Design review of an antibody Fv against a bacterial cupin protein

The binder covered a patch of strands and neighbouring loops on an (S)-ureidoglycine aminohydrolase cupin domain-containing protein from Pseudomonadota, a surface where prolines and other nonpolar residues lay among charged side chains. All structures and binding effects described here were computed predictions, not measurements.

Target sequence: MTIQKFADVTTAELPSLDLPGIDALMKDFATQGTSGAPITFGMFRMSSGEPLAYDYEFDEYKLVLEGEIDVKDESGTTTTFTTGDVIQFAKGDKVVFSSASTGLAFYVAQR

Starting design: VH: QVQLVQSGAEVKKPGASVKVSCETSGYDFTYLVFSWVRQAPGHGLEWMGWISTYSGKSNYAQKLQGRVTMTTDTSTSTAYMELRSLRSDDTAVYYCARLDTSMKSLAYWGQGTLVTVSS VL: DIQMTQSPSSVSASVGDRVTITCRASQGNIKGLAWFQHKPGKAPKLLIYAASRLESGVPSRFSGSGSGTDFTLTISSLQPEDFATYYCQQLSNSRFTFGQGTRLEIK

Computed backbone of the complex, before any changes:
Amino acid sequence: MTIQKFADVTTAELPSLDLPGIDALMKDFATQGTSGAPITFGMFRMSSGEPLAYDYEFDEYKLVLEGEIDVKDESGTTTTFTTGDVIQFAKGDKVVFSSASTGLAFYVAQR
Amino acid sequence: QVQLVQSGAEVKKPGASVKVSCETSGYDFTYLVFSWVRQAPGHGLEWMGWISTYSGKSNYAQKLQGRVTMTTDTSTSTAYMELRSLRSDDTAVYYCARLDTSMKSLAYWGQGTLVTVSS
Amino acid sequence: DIQMTQSPSSVSASVGDRVTITCRASQGNIKGLAWFQHKPGKAPKLLIYAASRLESGVPSRFSGSGSGTDFTLTISSLQPEDFATYYCQQLSNSRFTFGQGTRLEIK
């Protein structure tokens, strides 16, 4: 039981989600906590290409570190998040991610 | 709730074509990826290809290149698979299935369409 | 294309038994490993996604494990409704591949 450092997370190479036509990269770096209340952090990059539709089964926050990430909600409203912005997602949310260029975010999710 | 409803069973002669439909409901049709999967009698599941409703881009299994075409119609929320130059070994149950990107899995399936190819 | 090889091809077991089915990929870094149950006349049913996550409504006697190239589906205590064919499925390089299937039969 110790403090643990995860060095250079913001510059780490991220693997592709490997989804058809979608240019999105993501890596979970660590998960801690019990199976009923785990917490995971990671990095996500969304770039231009086919949008990524995503159905949330958990709560999550994303902090945008660079560029821009667009999020379309179920109402059809698209909001653009840029550096310093935080995005809140709740279990049950259905969203579509896109970017006019590329955006990088740190996330913390209950999963 | 997501539902995928496929067209009814078909009987075809060798050399003909078949076009199976898969109508979706309960979800926005704009950002979906559909796969088609078949199962011949006594065989396992065989992936045939996928199509994106957003771009119309498709990717077909190598064995079926040149014989299969997948399309979508946004106005009716329907995906289609057409198989041409039918042979008796194309007799199978044909399924449409939708990718769930968060699960990276074919999570939602139609009921299946039996296509029988016989002389 | 990545080939998925299941083992065994069939297994004969009794109600209450523990059953393990394996799936091996021809290449590593499988990212979307799922397990399906398929009964005649029905559509395949998703049981496990992301190698180990249980789909909603699936009994807890089902579990999945593994990473890289080697994956396992376990049924901890077989029930009468579990007699079916089981398939693994992967998504990699924008292409899907199914294992050849494992038929689980009553002894």

HC and LC denote the binder's heavy and light chains, each numbered sequentially. At the start, HC Val33, Trp50 and Leu99 gathered around target Pro20, while HC Tyr31 and Tyr54 rested against target Pro51. Hydrogen bonds joined HC Tyr27 to target Asp55, HC Tyr31 to target Lys72, and HC Ser52 and Ser55 to target Glu50. Each variant was built on and compared with the baseline, meaning the best design up to that point.

The first change, HC Tyr54Arg in CDR-H2, scored far below the baseline. The tyrosine had lain against target Pro51, a common pairing of an aromatic face with a proline ring. The arginine variant could not be placed reliably on the target, so its contacts were unknown, and loss of that pairing was only a plausible cause.

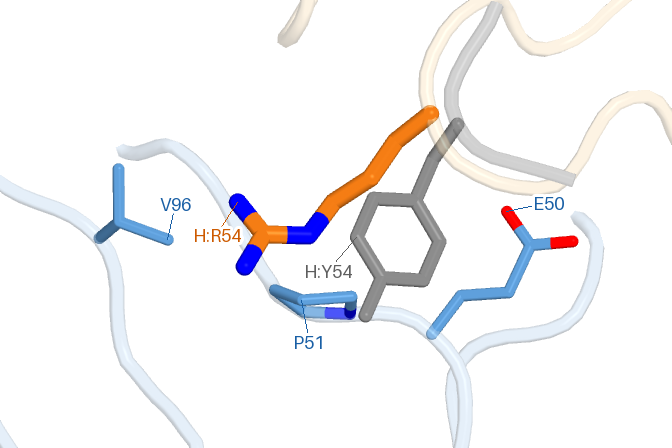
HC Tyr54Arg is overlaid on the earlier design's pose, with the old side chain gray, the new one orange, and target Glu50, Pro51 and Val96 blue. Only one of the repeated predictions is pictured each time, with dashes for its possible hydrogen bonds; the discussion ignores those that don't recur across predictions.

A variant combining HC Val33Ile in CDR-H1 with LC Asn93Ser and Arg95Leu in CDR-L3 scored about level with the baseline and was not kept. HC Ile33 met target Pro20 as valine had. LC position 93 lost its backbone hydrogen bond to target Asp18, and LC position 95 stayed without a lasting contact. New packing by LC Leu91 against target Leu19 and Pro20, and by LC Phe96 against the same proline, may have offset the lost bond.

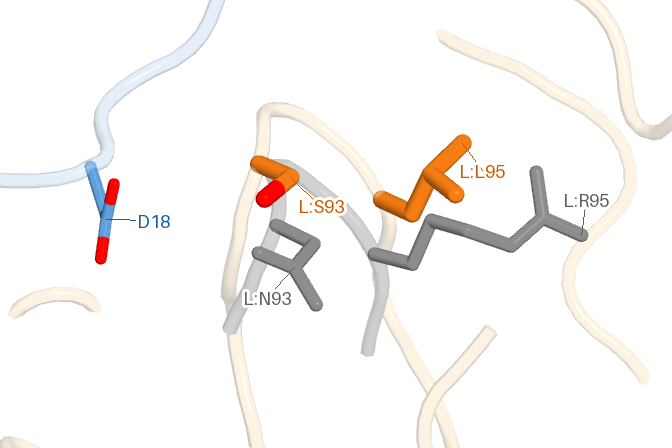
LC Asn93Ser and Arg95Leu are shown with target Asp18.

HC Tyr31Asp, in CDR-H1, was predicted to impair binding. Aspartate replaced the hydrogen bond to target Lys72 with a salt bridge and still touched target Val96, but it no longer reached target Pro51. Neither the charge pair nor new LC contacts with target Asp18 and Pro20 appeared to make up for the missing ring.

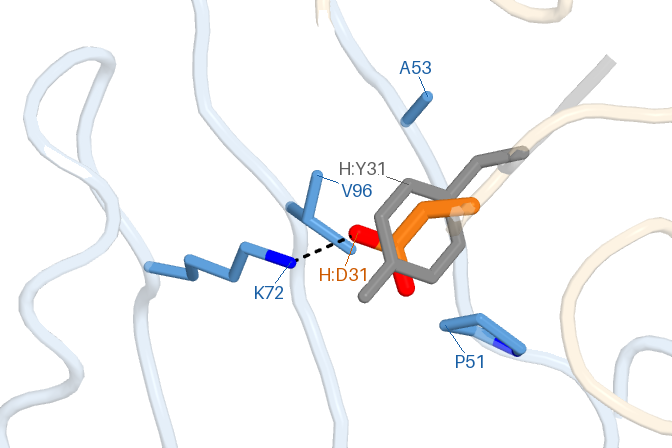
HC Tyr31Asp is shown with target Pro51, Ala53, Lys72 and Val96.

With LC Arg53Trp in CDR-L2, predicted affinity was essentially unchanged, and the baseline stood. The arginine had no consistent partner, whereas tryptophan leaned on target Arg111, outside the main patch. HC Ser55 also gained packing against target Glu50, but the added contacts brought no evident benefit.

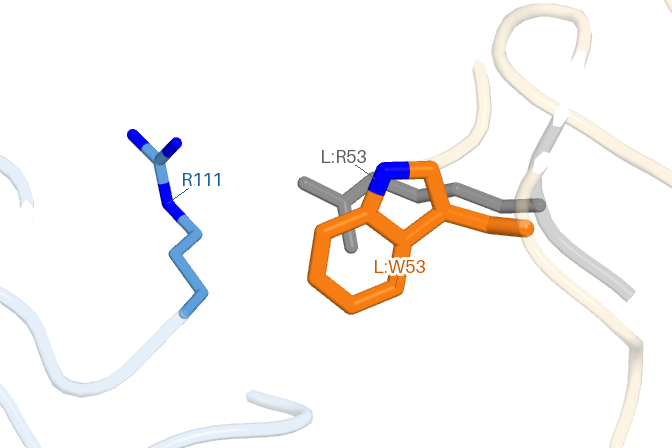
LC Arg53Trp appears with target Arg111.

HC Ser52His, in CDR-H2, scored about the same as the baseline and was set aside. Histidine gave up serine's hydrogen bond to target Glu50, formed one to the backbone of target Pro20, and pressed against target Ile22 and Glu50. The exchange seemed to be an even one.

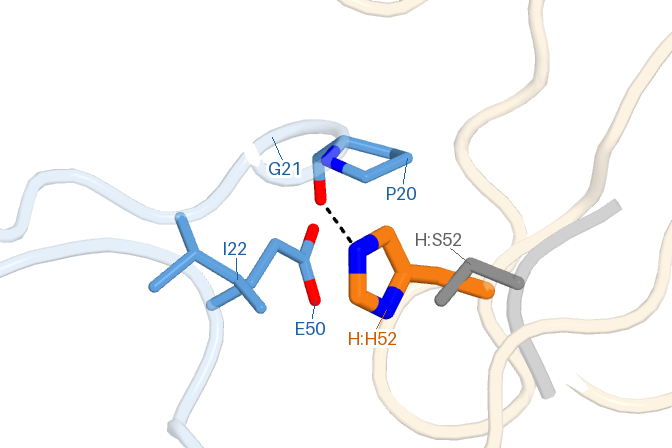
HC Ser52His is drawn with target Pro20, Gly21, Ile22 and Glu50.

At the same position, HC Ser52Ile was predicted to improve binding and became the baseline. Isoleucine also gave up the hydrogen bond, packing instead against target Glu50 and Pro20. Its branched hydrocarbon probably extended the nonpolar enclosure around the proline, while HC Ser55 remained available as a polar partner for the glutamate.

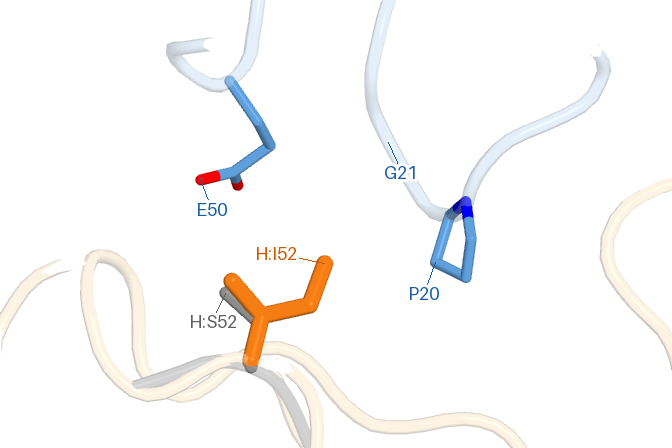
HC Ser52Ile is drawn with target Pro20, Gly21 and Glu50.

LC Ser92Leu, in CDR-L3, made no appreciable difference to predicted affinity and was not retained. Both serine and leucine only grazed target Asp18, so the larger side chain apparently found no useful surface to cover.

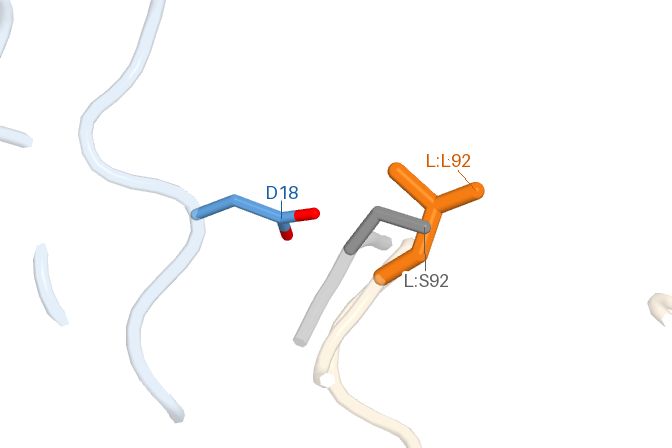
LC Ser92Leu is shown with target Asp18.

The next variant joined HC Tyr27Arg in CDR-H1, HC Tyr54Gln in CDR-H2 and LC Leu91Asn in CDR-L3, and its predicted affinity was much lower. HC Arg27 kept the packing against target Asp55 and Lys94 and formed a salt bridge to the aspartate. However, HC Gln54 lost hold of target Pro51, and LC Asn91 no longer brushed target Leu19 and Pro20. The hydrogen bond from HC Tyr31 to target Lys72 and the contact of HC Leu99 with target Pro20 also disappeared. Reduced cover of both prolines was a likely cause, though no single change could be blamed.

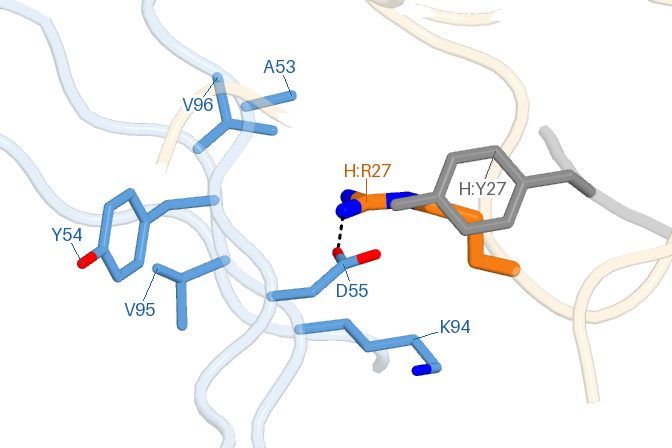
HC Tyr27Arg appears with target residues including Tyr54, Asp55 and Lys94.

HC Lys57Arg, in CDR-H2, scored on a par with the baseline, which stayed in place. Lysine had scarcely reached target Glu50, and arginine formed a salt bridge with it. Surface charge pairs often gain little over their interactions with water, which may have been the case here.

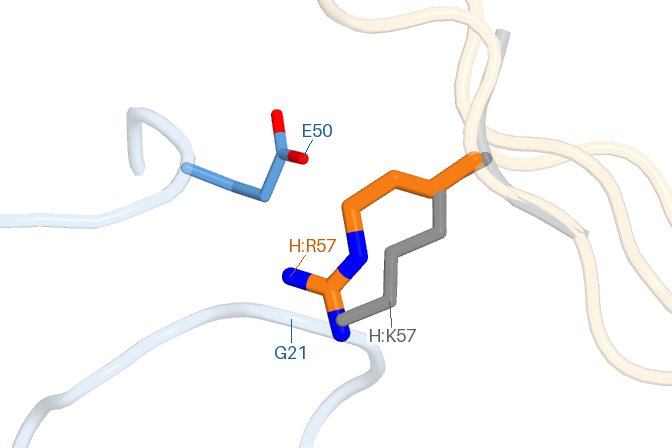
HC Lys57Arg is shown with target Gly21 and Glu50.

HC Tyr31Lys was predicted to impair binding severely. It removed the tyrosine's packing against target Pro51 and Val96 and put a positive charge near target Lys72, where there had been a hydrogen bond. HC Tyr54 also parted from target Pro51, and HC Thr101 from target Leu52, although LC Ser94 gained contact with target Pro20. Charge repulsion probably compounded the lost packing.

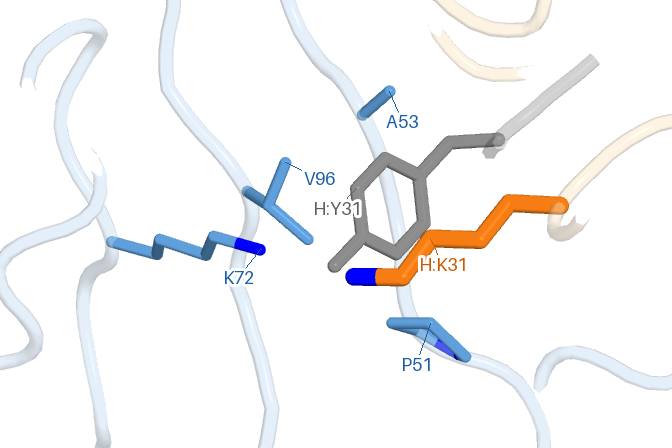
HC Tyr31Lys is drawn with target Pro51, Ala53, Lys72 and Val96.

For HC Tyr31Trp, predicted affinity was far lower than the baseline's. Tryptophan lay against target Pro51, Lys72 and Val96 but made no hydrogen bond to the lysine, which gained a salt bridge with HC Asp28. An aromatic ring alone was thus insufficient, suggesting that the site depended on tyrosine's hydroxyl, its narrower shape, or both.

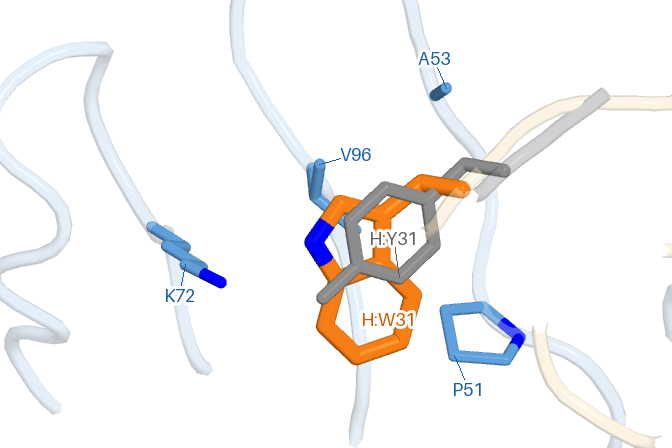
HC Tyr31Trp appears with target Pro51, Ala53, Lys72 and Val96.

HC Val33Ile returned alongside LC Ile30Asp and Lys31Met in CDR-L1, and this variant scored above the baseline, so all three changes were carried forward. HC Ile33 kept the contact with target Pro20, while neither LC position engaged the target steadily before or after. A closer fit at the proline or an indirect effect of the more negative LC loop was possible, but the contacts did not explain the gain. HC Val33Ile had also been part of a neutral combination and was never tested alone.

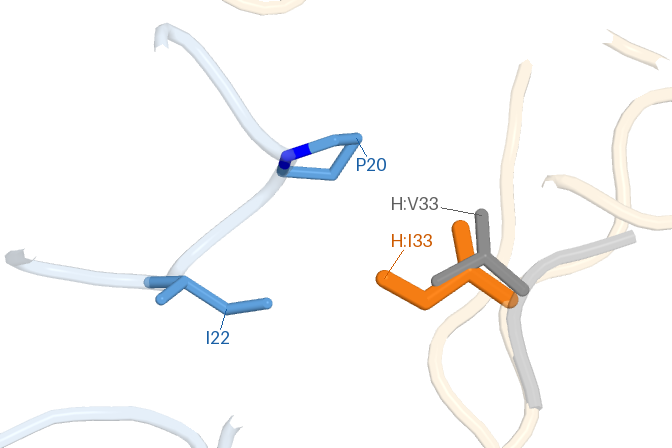
HC Val33Ile is shown with target Pro20 and Ile22.

With HC Lys104Pro in CDR-H3, predicted affinity was higher, and the variant became the baseline. Proline preserved the packing against target Leu19 but lost lysine's hydrogen bond to the backbone of target Leu17, and HC Thr101 lost contact with target Leu52. These losses could not account for an improvement. Proline restricts the backbone, however, and may have held the loop in a shape suited to the target.

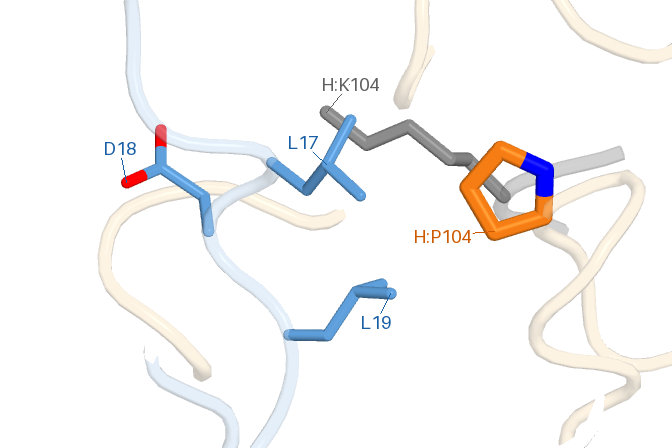
HC Lys104Pro is drawn with target Leu17, Asp18 and Leu19.

HC Tyr31Val scored below this baseline. Valine touched target Ala53 and Val96 but gave up both target Pro51 and the hydrogen bond to target Lys72. A short nonpolar side chain seemed able to do only part of the tyrosine's job.

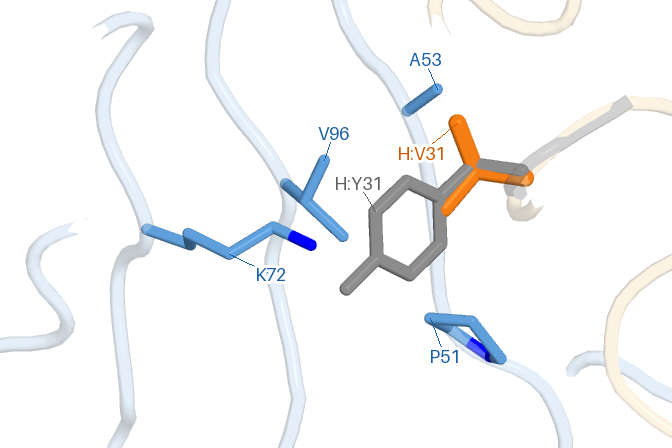
HC Tyr31Val is shown with target Pro51, Ala53, Lys72 and Val96.

HC Ile33Phe was predicted to impair binding greatly. Phenylalanine still met target Pro20 and also reached target Ile22, but a hydrogen bond between LC Ser94 and the backbone of target Leu19 was lost. The ring may have crowded a space that accommodated valine or isoleucine, shifting the target loop against the LC.

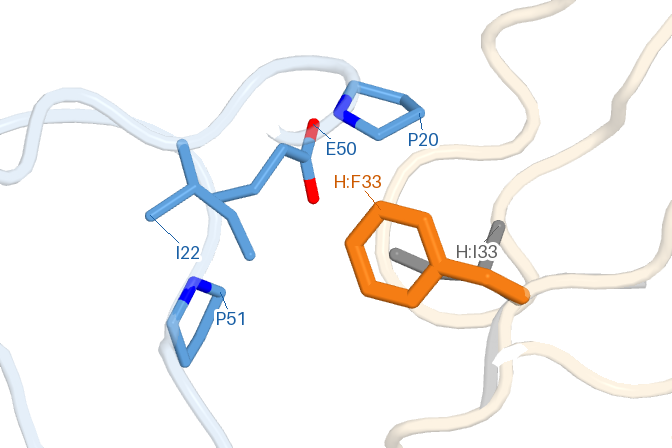
HC Ile33Phe appears with target Pro20, Ile22, Glu50 and Pro51.

The best design overall carried HC Val33Ile, Ser52Ile and Lys104Pro together with LC Ile30Asp and Lys31Met. It scored far above the starting design, and its interface was modelled with confidence.

Final design: VH: QVQLVQSGAEVKKPGASVKVSCETSGYDFTYLIFSWVRQAPGHGLEWMGWIITYSGKSNYAQKLQGRVTMTTDTSTSTAYMELRSLRSDDTAVYYCARLDTSMPSLAYWGQGTLVTVSS VL: DIQMTQSPSSVSASVGDRVTITCRASQGNDMGLAWFQHKPGKAPKLLIYAASRLESGVPSRFSGSGSGTDFTLTISSLQPEDFATYYCQQLSNSRFTFGQGTRLEIK

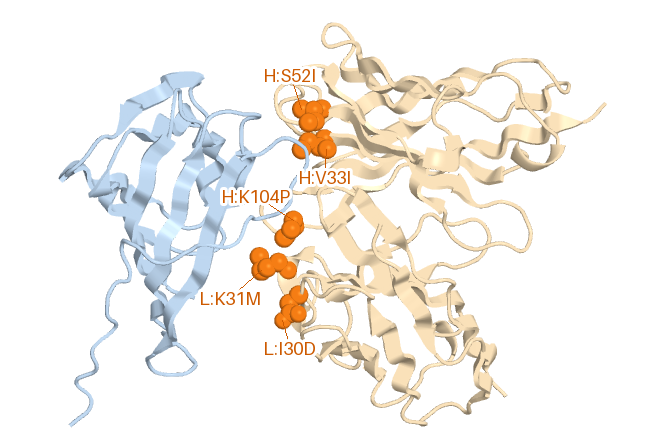
The whole final complex is shown with the target pale blue, the binder pale orange, and side chains that differ from the start as orange spheres.

The predictions favored an interface led by the HC and built around two target prolines. Target Pro20 was best enclosed by HC Ile33, Trp50, Ile52 and Leu99, with medium-sized branched side chains at HC positions 33 and 52. Target Pro51 was best covered by tyrosines at HC positions 31 and 54. HC Tyr31, which combined that packing with a hydrogen bond to target Lys72, outperformed every replacement tried. The case for HC Tyr54 was less direct, resting on one unreliable pose and one combined variant.

Around this core, the favored design placed HC Thr101 and Pro104 against target Leu19 and HC Ser102 against target Tyr54. Hydrogen bonds linked HC Tyr27 to target Asp55, HC Ser55 to target Glu50, HC Thr101 to the backbone of target Ala53, and LC Ser94 to the backbone of target Asp18 and Leu19. HC Asp100 remained near the like-charged target Asp55, a possible liability that went untested.

The predictions argued against a bulky ring at HC position 33, a positive charge facing target Lys72, and polar replacements that uncovered either proline. Extra salt bridges and larger hydrophobic residues at the LC margins showed no clear benefit. What the predictions favored was closely fitted nonpolar cover of the prolines, with the tyrosine hydrogen bond to target Lys72 intact.